# Fitting a nanobody to a cysteine methyltransferase

The surface this nanobody covers is a helix near the start of the target chain, together with neighboring loops and a bit of another helix. The target is a cysteine methyltransferase from Limnobaculum, possibly just one domain of it. All structures and outcomes here are computed rather than measured: plausible, but untested.

Target sequence: MENDEPSLPTRIYTVVASIPPGKVTTYGTVARLAGAAGAARHVGIILSRLPEGSTLPWFRVVNSQGKISLTGPDYIRQKQALLADGVLFTRSDRINFKIYGWLTQP

Starting nanobody: QVQLVETGGGLVQPGGSLKLSCAASGSKFPIIMMGWYRQAPGKQRELVATMNFLGIPYSEDSVKGRFTISRDNAKNTVYLQMNSLKPEDTAVYYCNAKTVGGLFYEYWGQGTQVTVSS

The two are predicted to dock like this:
Amino acid sequence: MENDEPSLPTRIYTVVASIPPGKVTTYGTVARLAGAAGAARHVGIILSRLPEGSTLPWFRVVNSQGKISLTGPDYIRQKQALLADGVLFTRSDRINFKIYGWLTQP
Amino acid sequence: QVQLVETGGGLVQPGGSLKLSCAASGSKFPIIMMGWYRQAPGKQRELVATMNFLGIPYSEDSVKGRFTISRDNAKNTVYLQMNSLKPEDTAVYYCNAKTVGGLFYEYWGQGTQVTVSS
């Protein structure tokens, strides 16, 4: 039998879809839970390829510093989505993982 | 195109148990998450529990320790074991399934009534 494991994009989408409302996780955590530990950059690439109109909660994925990695209009879009989701930012533009983190602790 | 068939609702006394079942059919794409929402009269529908394709569960705090979600990926079926039921658990329970196949799609069952009353 050939490999019957879901593709890496499907596994990544599954992890991202599982992030609870009002919570965030990191690219590294998504990679680890998808069975591709160390592939955090690849998670970012896969999420950037989501078609327009996707309702997958891609916005709940931030970098390990609790910051939005995107810039310009994309930064604004993600921040607005997180604020609407009830996720608040500190004065240093970071998200407190102790309050909002999902599976971000060792 | 995806059909969700729910069973297991009913009337029970406080402290009782029920097991809900929901089987999905007709999906062209992997069903990446299945779960249960509930809606009590006069309230908004709220998430109860989910189980994704990878076996990662989620449960709301109000049901943790009392409700256990499980999933059979081969049958595309999700189960909710509800123990220590309280009157506050009275609601219509809706099965939910999510797929990814270009776009992210969400499907709902018709709901099954759970009533916890003396």

Numbering runs sequentially along each chain, without an antibody scheme. Each step mutates the baseline, the best nanobody so far, in its binding loops, CDR1 to CDR3.

## Step 1: Leu54Tyr and Phe104Val

Q: What happens with Leu54Tyr in CDR2 and Phe104Val in CDR3?

A: The pair is predicted to diminish binding. The binder's Leu54 lies against target Arg11 and Thr14, and its Phe104 against target Ala17, Thr55 and Leu56. One side chain grows and the other shrinks, but the variant has no reliable placement to reveal which matters.

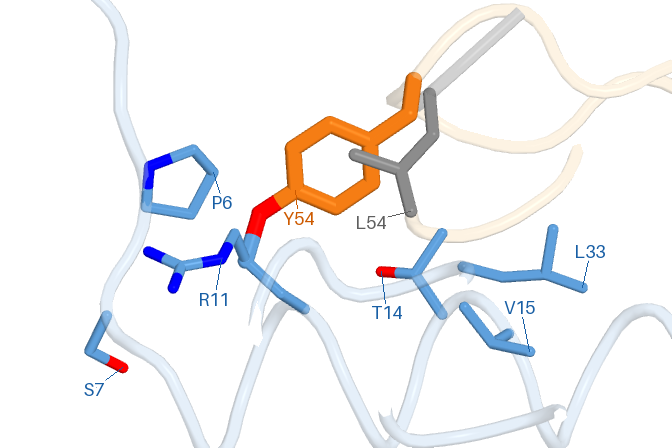
Leu54Tyr near target Arg11 and Thr14, with the old side chain gray, the new one orange and target residues blue. These views use one predicted model apiece and draw its polar contacts as dashes; some don't hold up in repeat predictions, and the text doesn't count them.

## Step 2: Ile56Asp and Phe104Ala

Q: How do Ile56Asp in CDR2 and Phe104Ala in CDR3 fare?

A: The modelled interaction gets weaker, and the docking becomes uncertain. The binder's Ile56 touches target Leu33 and Trp102, greasy neighbors for a charged aspartate, while alanine removes the Phe104 ring. Either could be responsible.

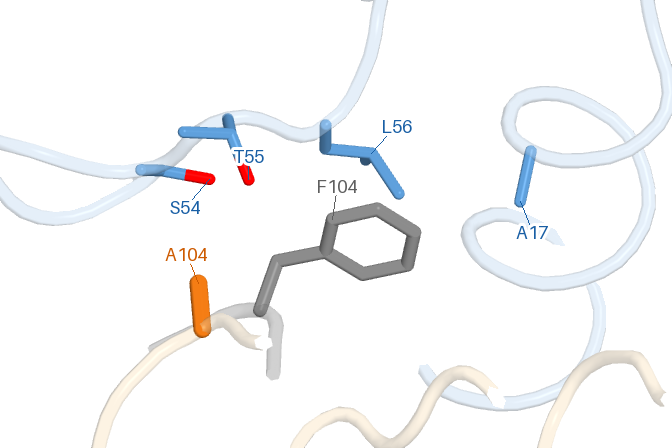
Phe104Ala, laid onto the earlier pose, near target Ala17, Thr55 and Leu56.

## Step 3: Pro57Thr and Tyr58His

Q: What comes of Pro57Thr and Tyr58His, neighbors in CDR2?

A: This is a better predicted binder and becomes the baseline. Histidine rests on target Pro20 as tyrosine does, and neither residue at binder position 57 makes lasting contact, so the contacts leave the gain unexplained.

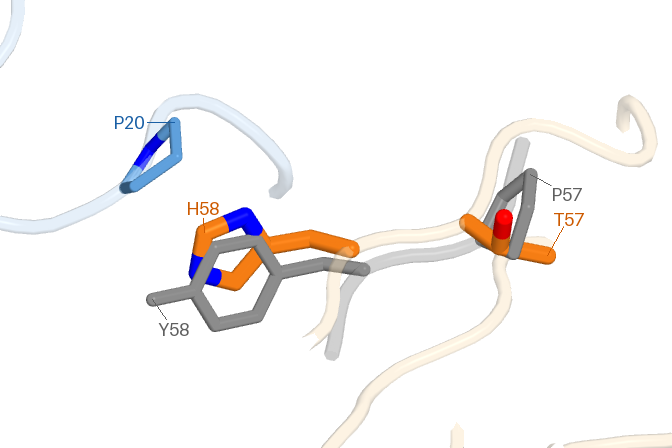
Tyr58His and Pro57Thr with target Pro20.

## Step 4: Ile32Asn and Leu54Val

Q: What about Ile32Asn in CDR1 with Leu54Val in CDR2?

A: Expect a much weaker binder, with no dependable pose. Both original side chains lean on target Thr14. Making one polar and the other shorter may strip nonpolar cover from the helix.

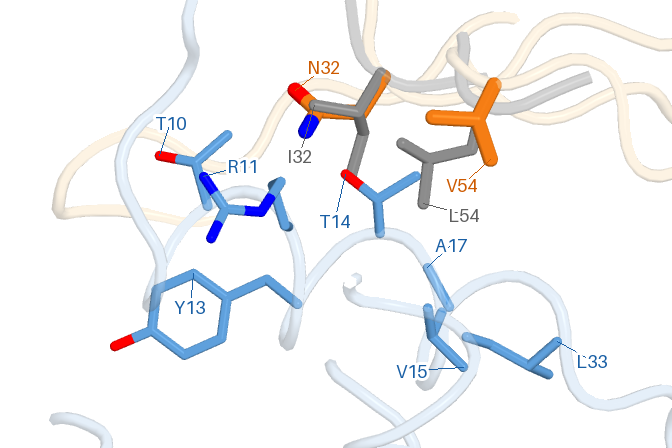
Ile32Asn and Leu54Val, laid onto the earlier pose, around target Thr14.

## Step 5: Asn52His and Leu103Val

Q: Where do Asn52His in CDR2 and Leu103Val in CDR3 lead?

A: They are computed to be strongly unfavorable, and the placement turns unreliable. The binder's Asn52 touches target Thr14 and hydrogen-bonds to Ser18, while its Leu103 meets target Pro51. A histidine ring may not fit the amide's niche, though its effect is not isolated.

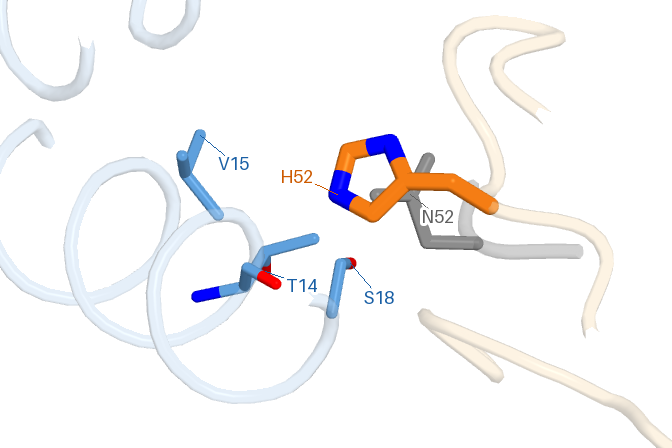
Asn52His beside target Thr14, Val15 and Ser18.

## Step 6: Met33Val and Leu103Asn

Q: How does the binder take Met33Val in CDR1 and Leu103Asn in CDR3?

A: The modelled interaction gets much stronger, and both mutations join the baseline. Valine keeps methionine's contact with target Ala17 but not with Ser18, and asparagine lets go of target Pro51. Lost contacts do not explain a gain; perhaps compact valine lets the helix sit more comfortably.

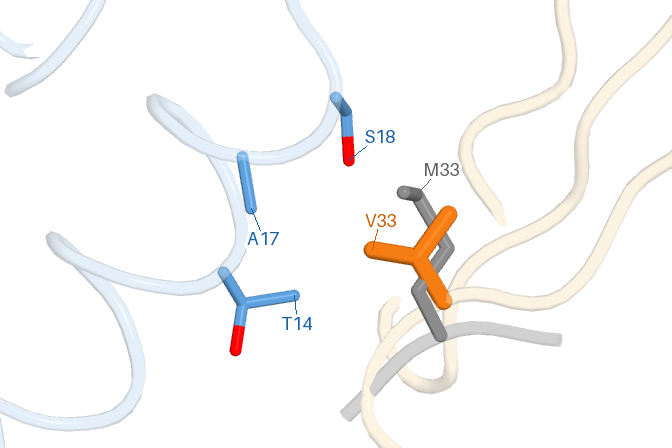
Met33Val beside target Thr14, Ala17 and Ser18.

## Step 7: Phe53Met

Q: What does Phe53Met do in CDR2?

A: It is predicted to boost binding and is carried forward. Phenylalanine touches target Pro6, Thr10 and Thr14; methionine keeps Pro6 and Thr14. A flexible nonpolar chain may follow this surface better than a rigid ring.

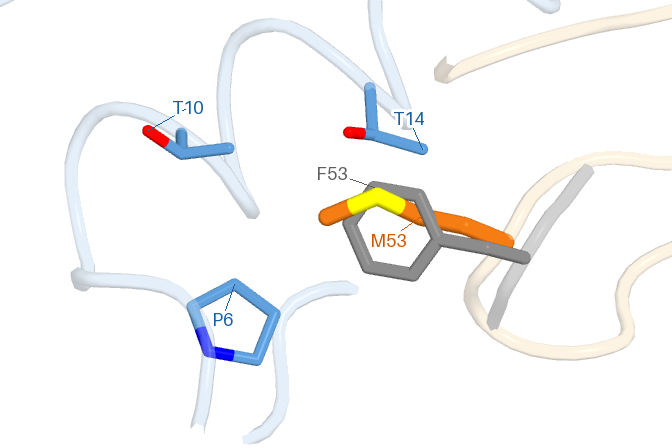
Phe53Met with target Pro6, Thr10 and Thr14.

## Step 8: Val100Leu and Phe104Tyr

Q: What follows from Val100Leu and Phe104Tyr in CDR3?

A: The result is expected to be a stronger binder and becomes the baseline. Leucine keeps valine's contact with target Tyr13 and reaches Thr10. Tyrosine covers target Ala17, Thr55 and Leu56, where phenylalanine by now touches only Leu56. Hydrogen bonds also appear from binder His58 to target Trp102, and from binder Lys98 to the target's Ala17 backbone. Neither mutation can claim the gain alone.

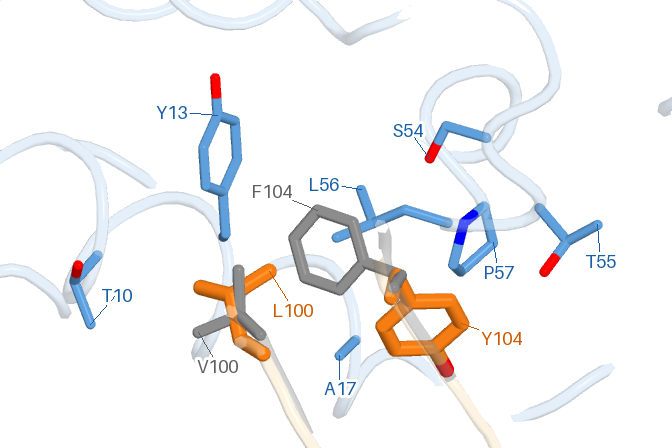
Phe104Tyr and Val100Leu with target Thr10, Tyr13, Ala17, Thr55 and Leu56.

## Step 9: Ile32Leu and Tyr104Val

Q: How do Ile32Leu in CDR1 and Tyr104Val in CDR3 compare with the baseline?

A: They make a poorer predicted binder. Leucine adds target Tyr13 to isoleucine's Thr14 contact. Valine keeps target Leu56 and hydrogen-bonds through its backbone to Thr55, but loses Ala17. Binder Val33 gains target Ser18, and binder Asn103 bonds to the target's Thr55 backbone. These additions evidently do not pay for the changes.

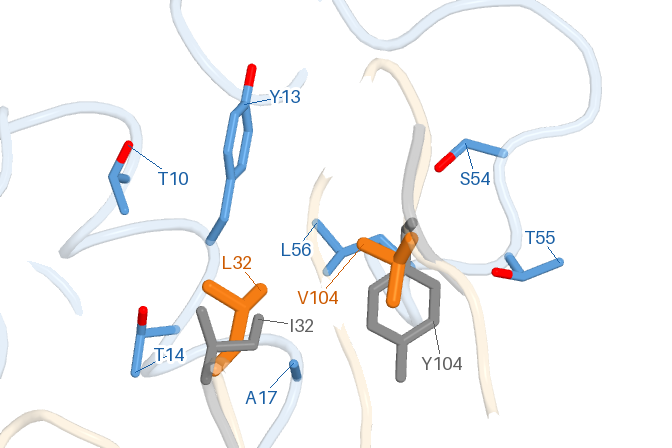
Tyr104Val and Ile32Leu with target Tyr13, Thr14, Ala17, Thr55 and Leu56.

## Step 10: Lys98Leu

Q: What is the effect of Lys98Leu in CDR3?

A: It is computed to be unfavorable. Lysine hydrogen-bonds to the backbone of target Ala17, whereas leucine only grazes that residue. Lysine's reach and polar tip probably suit this spot, though the bond may not be the whole reason.

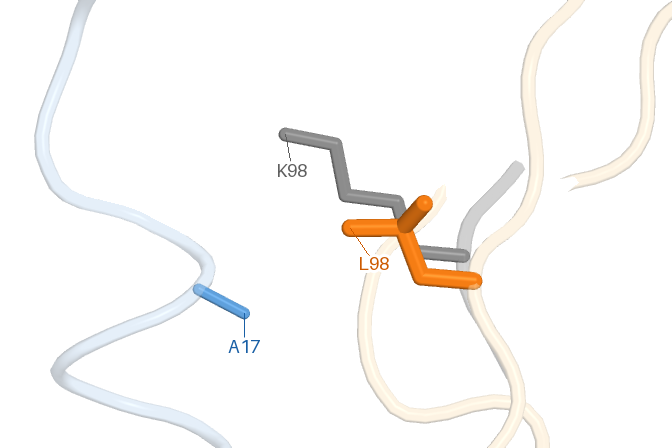
Lys98Leu next to target Ala17.

## Step 11: Leu100Ile and Tyr104Phe

Q: What changes with Leu100Ile and Tyr104Phe in CDR3?

A: Predicted binding is about the same, so the baseline stays. Isoleucine holds target Tyr13 but loses Thr10, and binder Lys98 loses its hydrogen bond. Phenylalanine still covers target Ala17, Thr55 and Leu56, suggesting that the ring matters more than the hydroxyl.

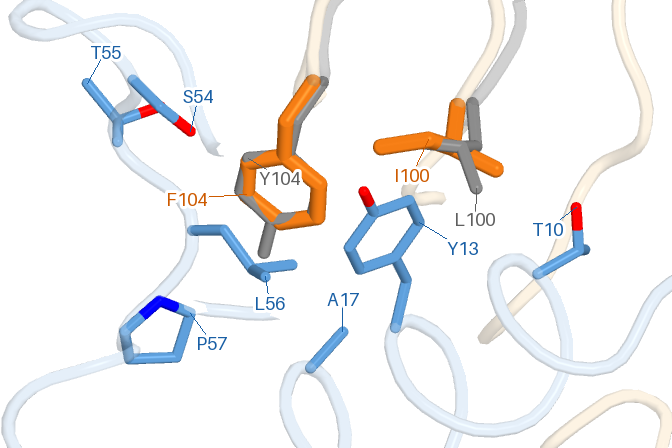
Tyr104Phe and Leu100Ile with target Thr10, Tyr13, Ala17, Thr55 and Leu56.

## Step 12: Ile32Leu

Q: What does Ile32Leu do by itself in CDR1?

A: The modelled interaction gets weaker. Leucine again touches target Tyr13 as well as Thr14, while binder Leu100 loses target Thr10. The shifted branch may disturb neighboring side chains. This mutation could also account for the loss in step 9.

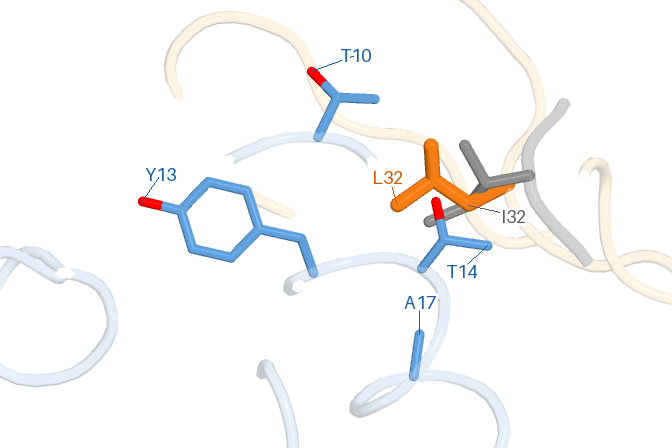
Ile32Leu beside target Thr10, Tyr13 and Thr14.

## Step 13: Ile32Leu and Lys98Tyr

Q: And when Ile32Leu comes with Lys98Tyr in CDR3?

A: The pair is predicted to diminish binding sharply. Leucine behaves as before at target Tyr13 and Thr14. Tyrosine gives up lysine's bond to target Ala17, lies against Thr55 and Leu56, and bonds to the Leu56 backbone. Binder Tyr104 loses target Ala17, Thr55 and Leu56, so the rings seem to compete for one patch.

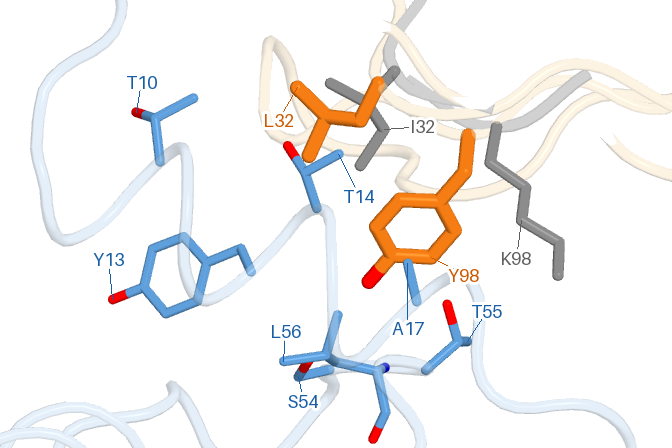
Ile32Leu and Lys98Tyr with target Tyr13, Thr14, Ala17, Thr55 and Leu56.

## Step 14: Leu54Ala

Q: How does Leu54Ala in CDR2 turn out?

A: It is a far poorer predicted binder, without a trustworthy pose. A methyl group presumably cannot replace leucine's cover of target Arg11 and Thr14. Because the mutation stands alone, it marks binder Leu54 as a likely anchor.

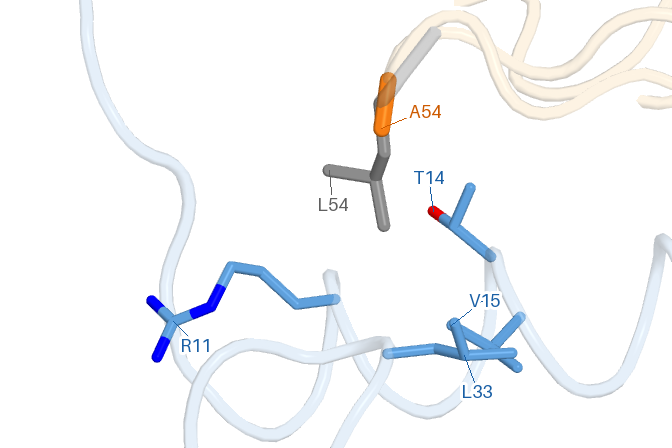
Leu54Ala among target Arg11, Thr14, Val15 and Leu33.

## Step 15: Ile56Leu

Q: What results from Ile56Leu in CDR2?

A: The modelled interaction is essentially unchanged, and the baseline keeps isoleucine. Both side chains nestle against target Leu33 and Trp102, a nonpolar patch that seems indifferent to where the chain branches.

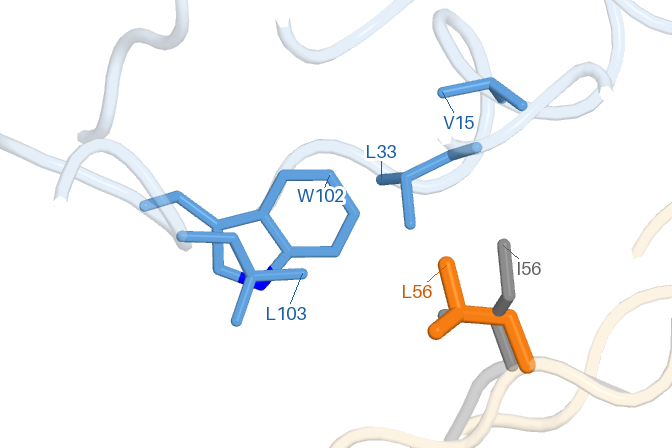
Ile56Leu with target Leu33 and Trp102.

## Step 16: Pro30Ile and Ile32Leu

Q: What do Pro30Ile and Ile32Leu do together in CDR1?

A: They are computed to be roughly neutral and are not kept. Binder position 30 makes no stable contact either way, and leucine again spans target Tyr13 and Thr14. Binder Val33, Met53 and Lys98 gain nonbonded contact with target Ser18, Thr10 and Ala17 respectively, while binder His58 and Lys98 lose their hydrogen bonds. Replacing proline may let the loop accommodate leucine.

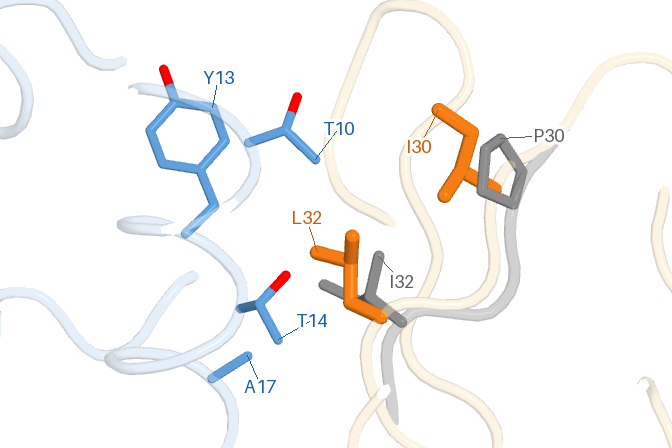
Ile32Leu and Pro30Ile with target Tyr13 and Thr14.

## Step 17: Asn52Gly and Gly102Lys

Q: What is the outcome of Asn52Gly in CDR2 and Gly102Lys in CDR3?

A: This variant is expected to be a much weaker binder. Glycine forfeits asparagine's contact with target Thr14 and hydrogen bond to Ser18. Binder position 102 has no lasting contact before or after, making the lost amide the likelier cause, although lysine could alter its loop.

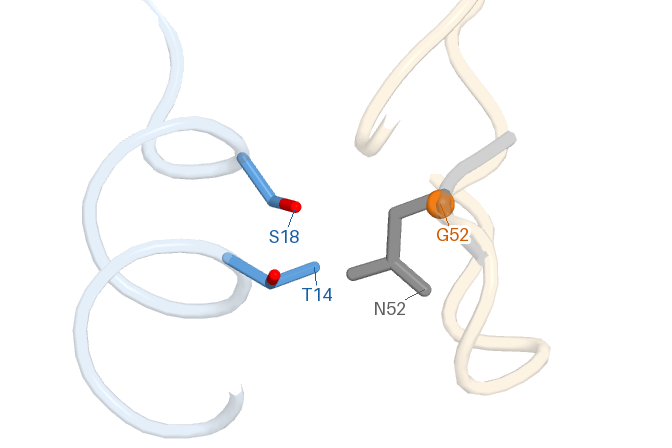
Asn52Gly beside target Thr14 and Ser18.

## Step 18: Asn52Asp and Leu54Ile

Q: How do Asn52Asp and Leu54Ile in CDR2 play out?

A: The modelled interaction gets far weaker, with no convincing placement. Aspartate puts a charge by target Ser18 and cannot donate a hydrogen bond as asparagine can. Isoleucine changes the shape facing target Arg11 and Thr14. Either could be to blame.

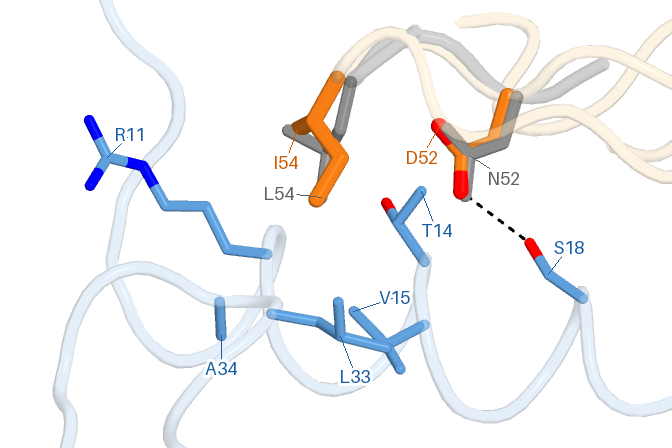
Leu54Ile and Asn52Asp with target Arg11, Thr14 and Ser18.

## The best design

The step 8 baseline is the overall best, a far better predicted binder than the start, with a confidently modelled interface. It carries Met33Val, Phe53Met, Pro57Thr, Tyr58His, Val100Leu, Leu103Asn and Phe104Tyr.

Final nanobody: QVQLVETGGGLVQPGGSLKLSCAASGSKFPIIVMGWYRQAPGKQRELVATMNMLGITHSEDSVKGRFTISRDNAKNTVYLQMNSLKPEDTAVYYCNAKTLGGNYYEYWGQGTQVTVSS

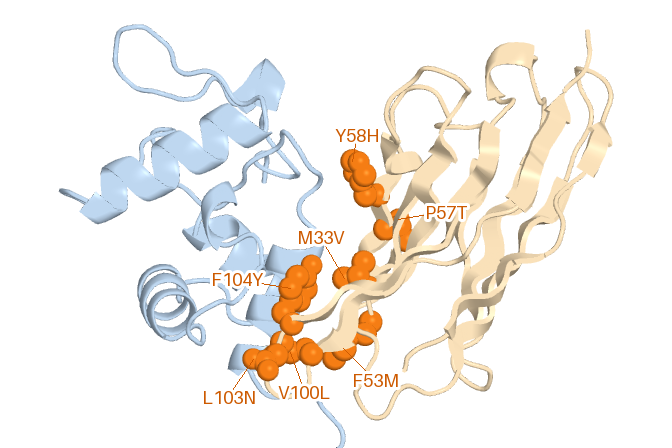
The final complex, with the target pale blue, the binder pale orange and side chains that differ from the start as orange spheres.

## What this target wants

The predictions favor closely fitted cover of the target helix around Thr14. Binder Leu54 is the clearest anchor, joined by Ile32 and by Asn52, whose neutral amide bonds to target Ser18. Every variant replacing Asn52 fares much worse, though each carries a second mutation. Farther along the helix, the favored binder has compact Val33 at target Ala17, Lys98 reaching that residue's backbone, and leucine or isoleucine at position 100 against target Tyr13.

Around the helix, the models favor flexible binder Met53 at target Pro6, isoleucine or leucine at binder position 56 against target Leu33 and Trp102, and an aromatic ring at binder position 104 over target Ala17, Thr55 and Leu56. Binder His58 touches target Pro20 and bonds to Trp102, while framework Leu47 covers target Pro20 and Pro21.

The predictions argue against shrinking binder Leu54, replacing Asn52, making Ile32Leu alone, or putting leucine or tyrosine at position 98. Less firmly, they discourage charge at binder position 56 and small residues at 104. Throughout, they favor fit over simply adding contacts.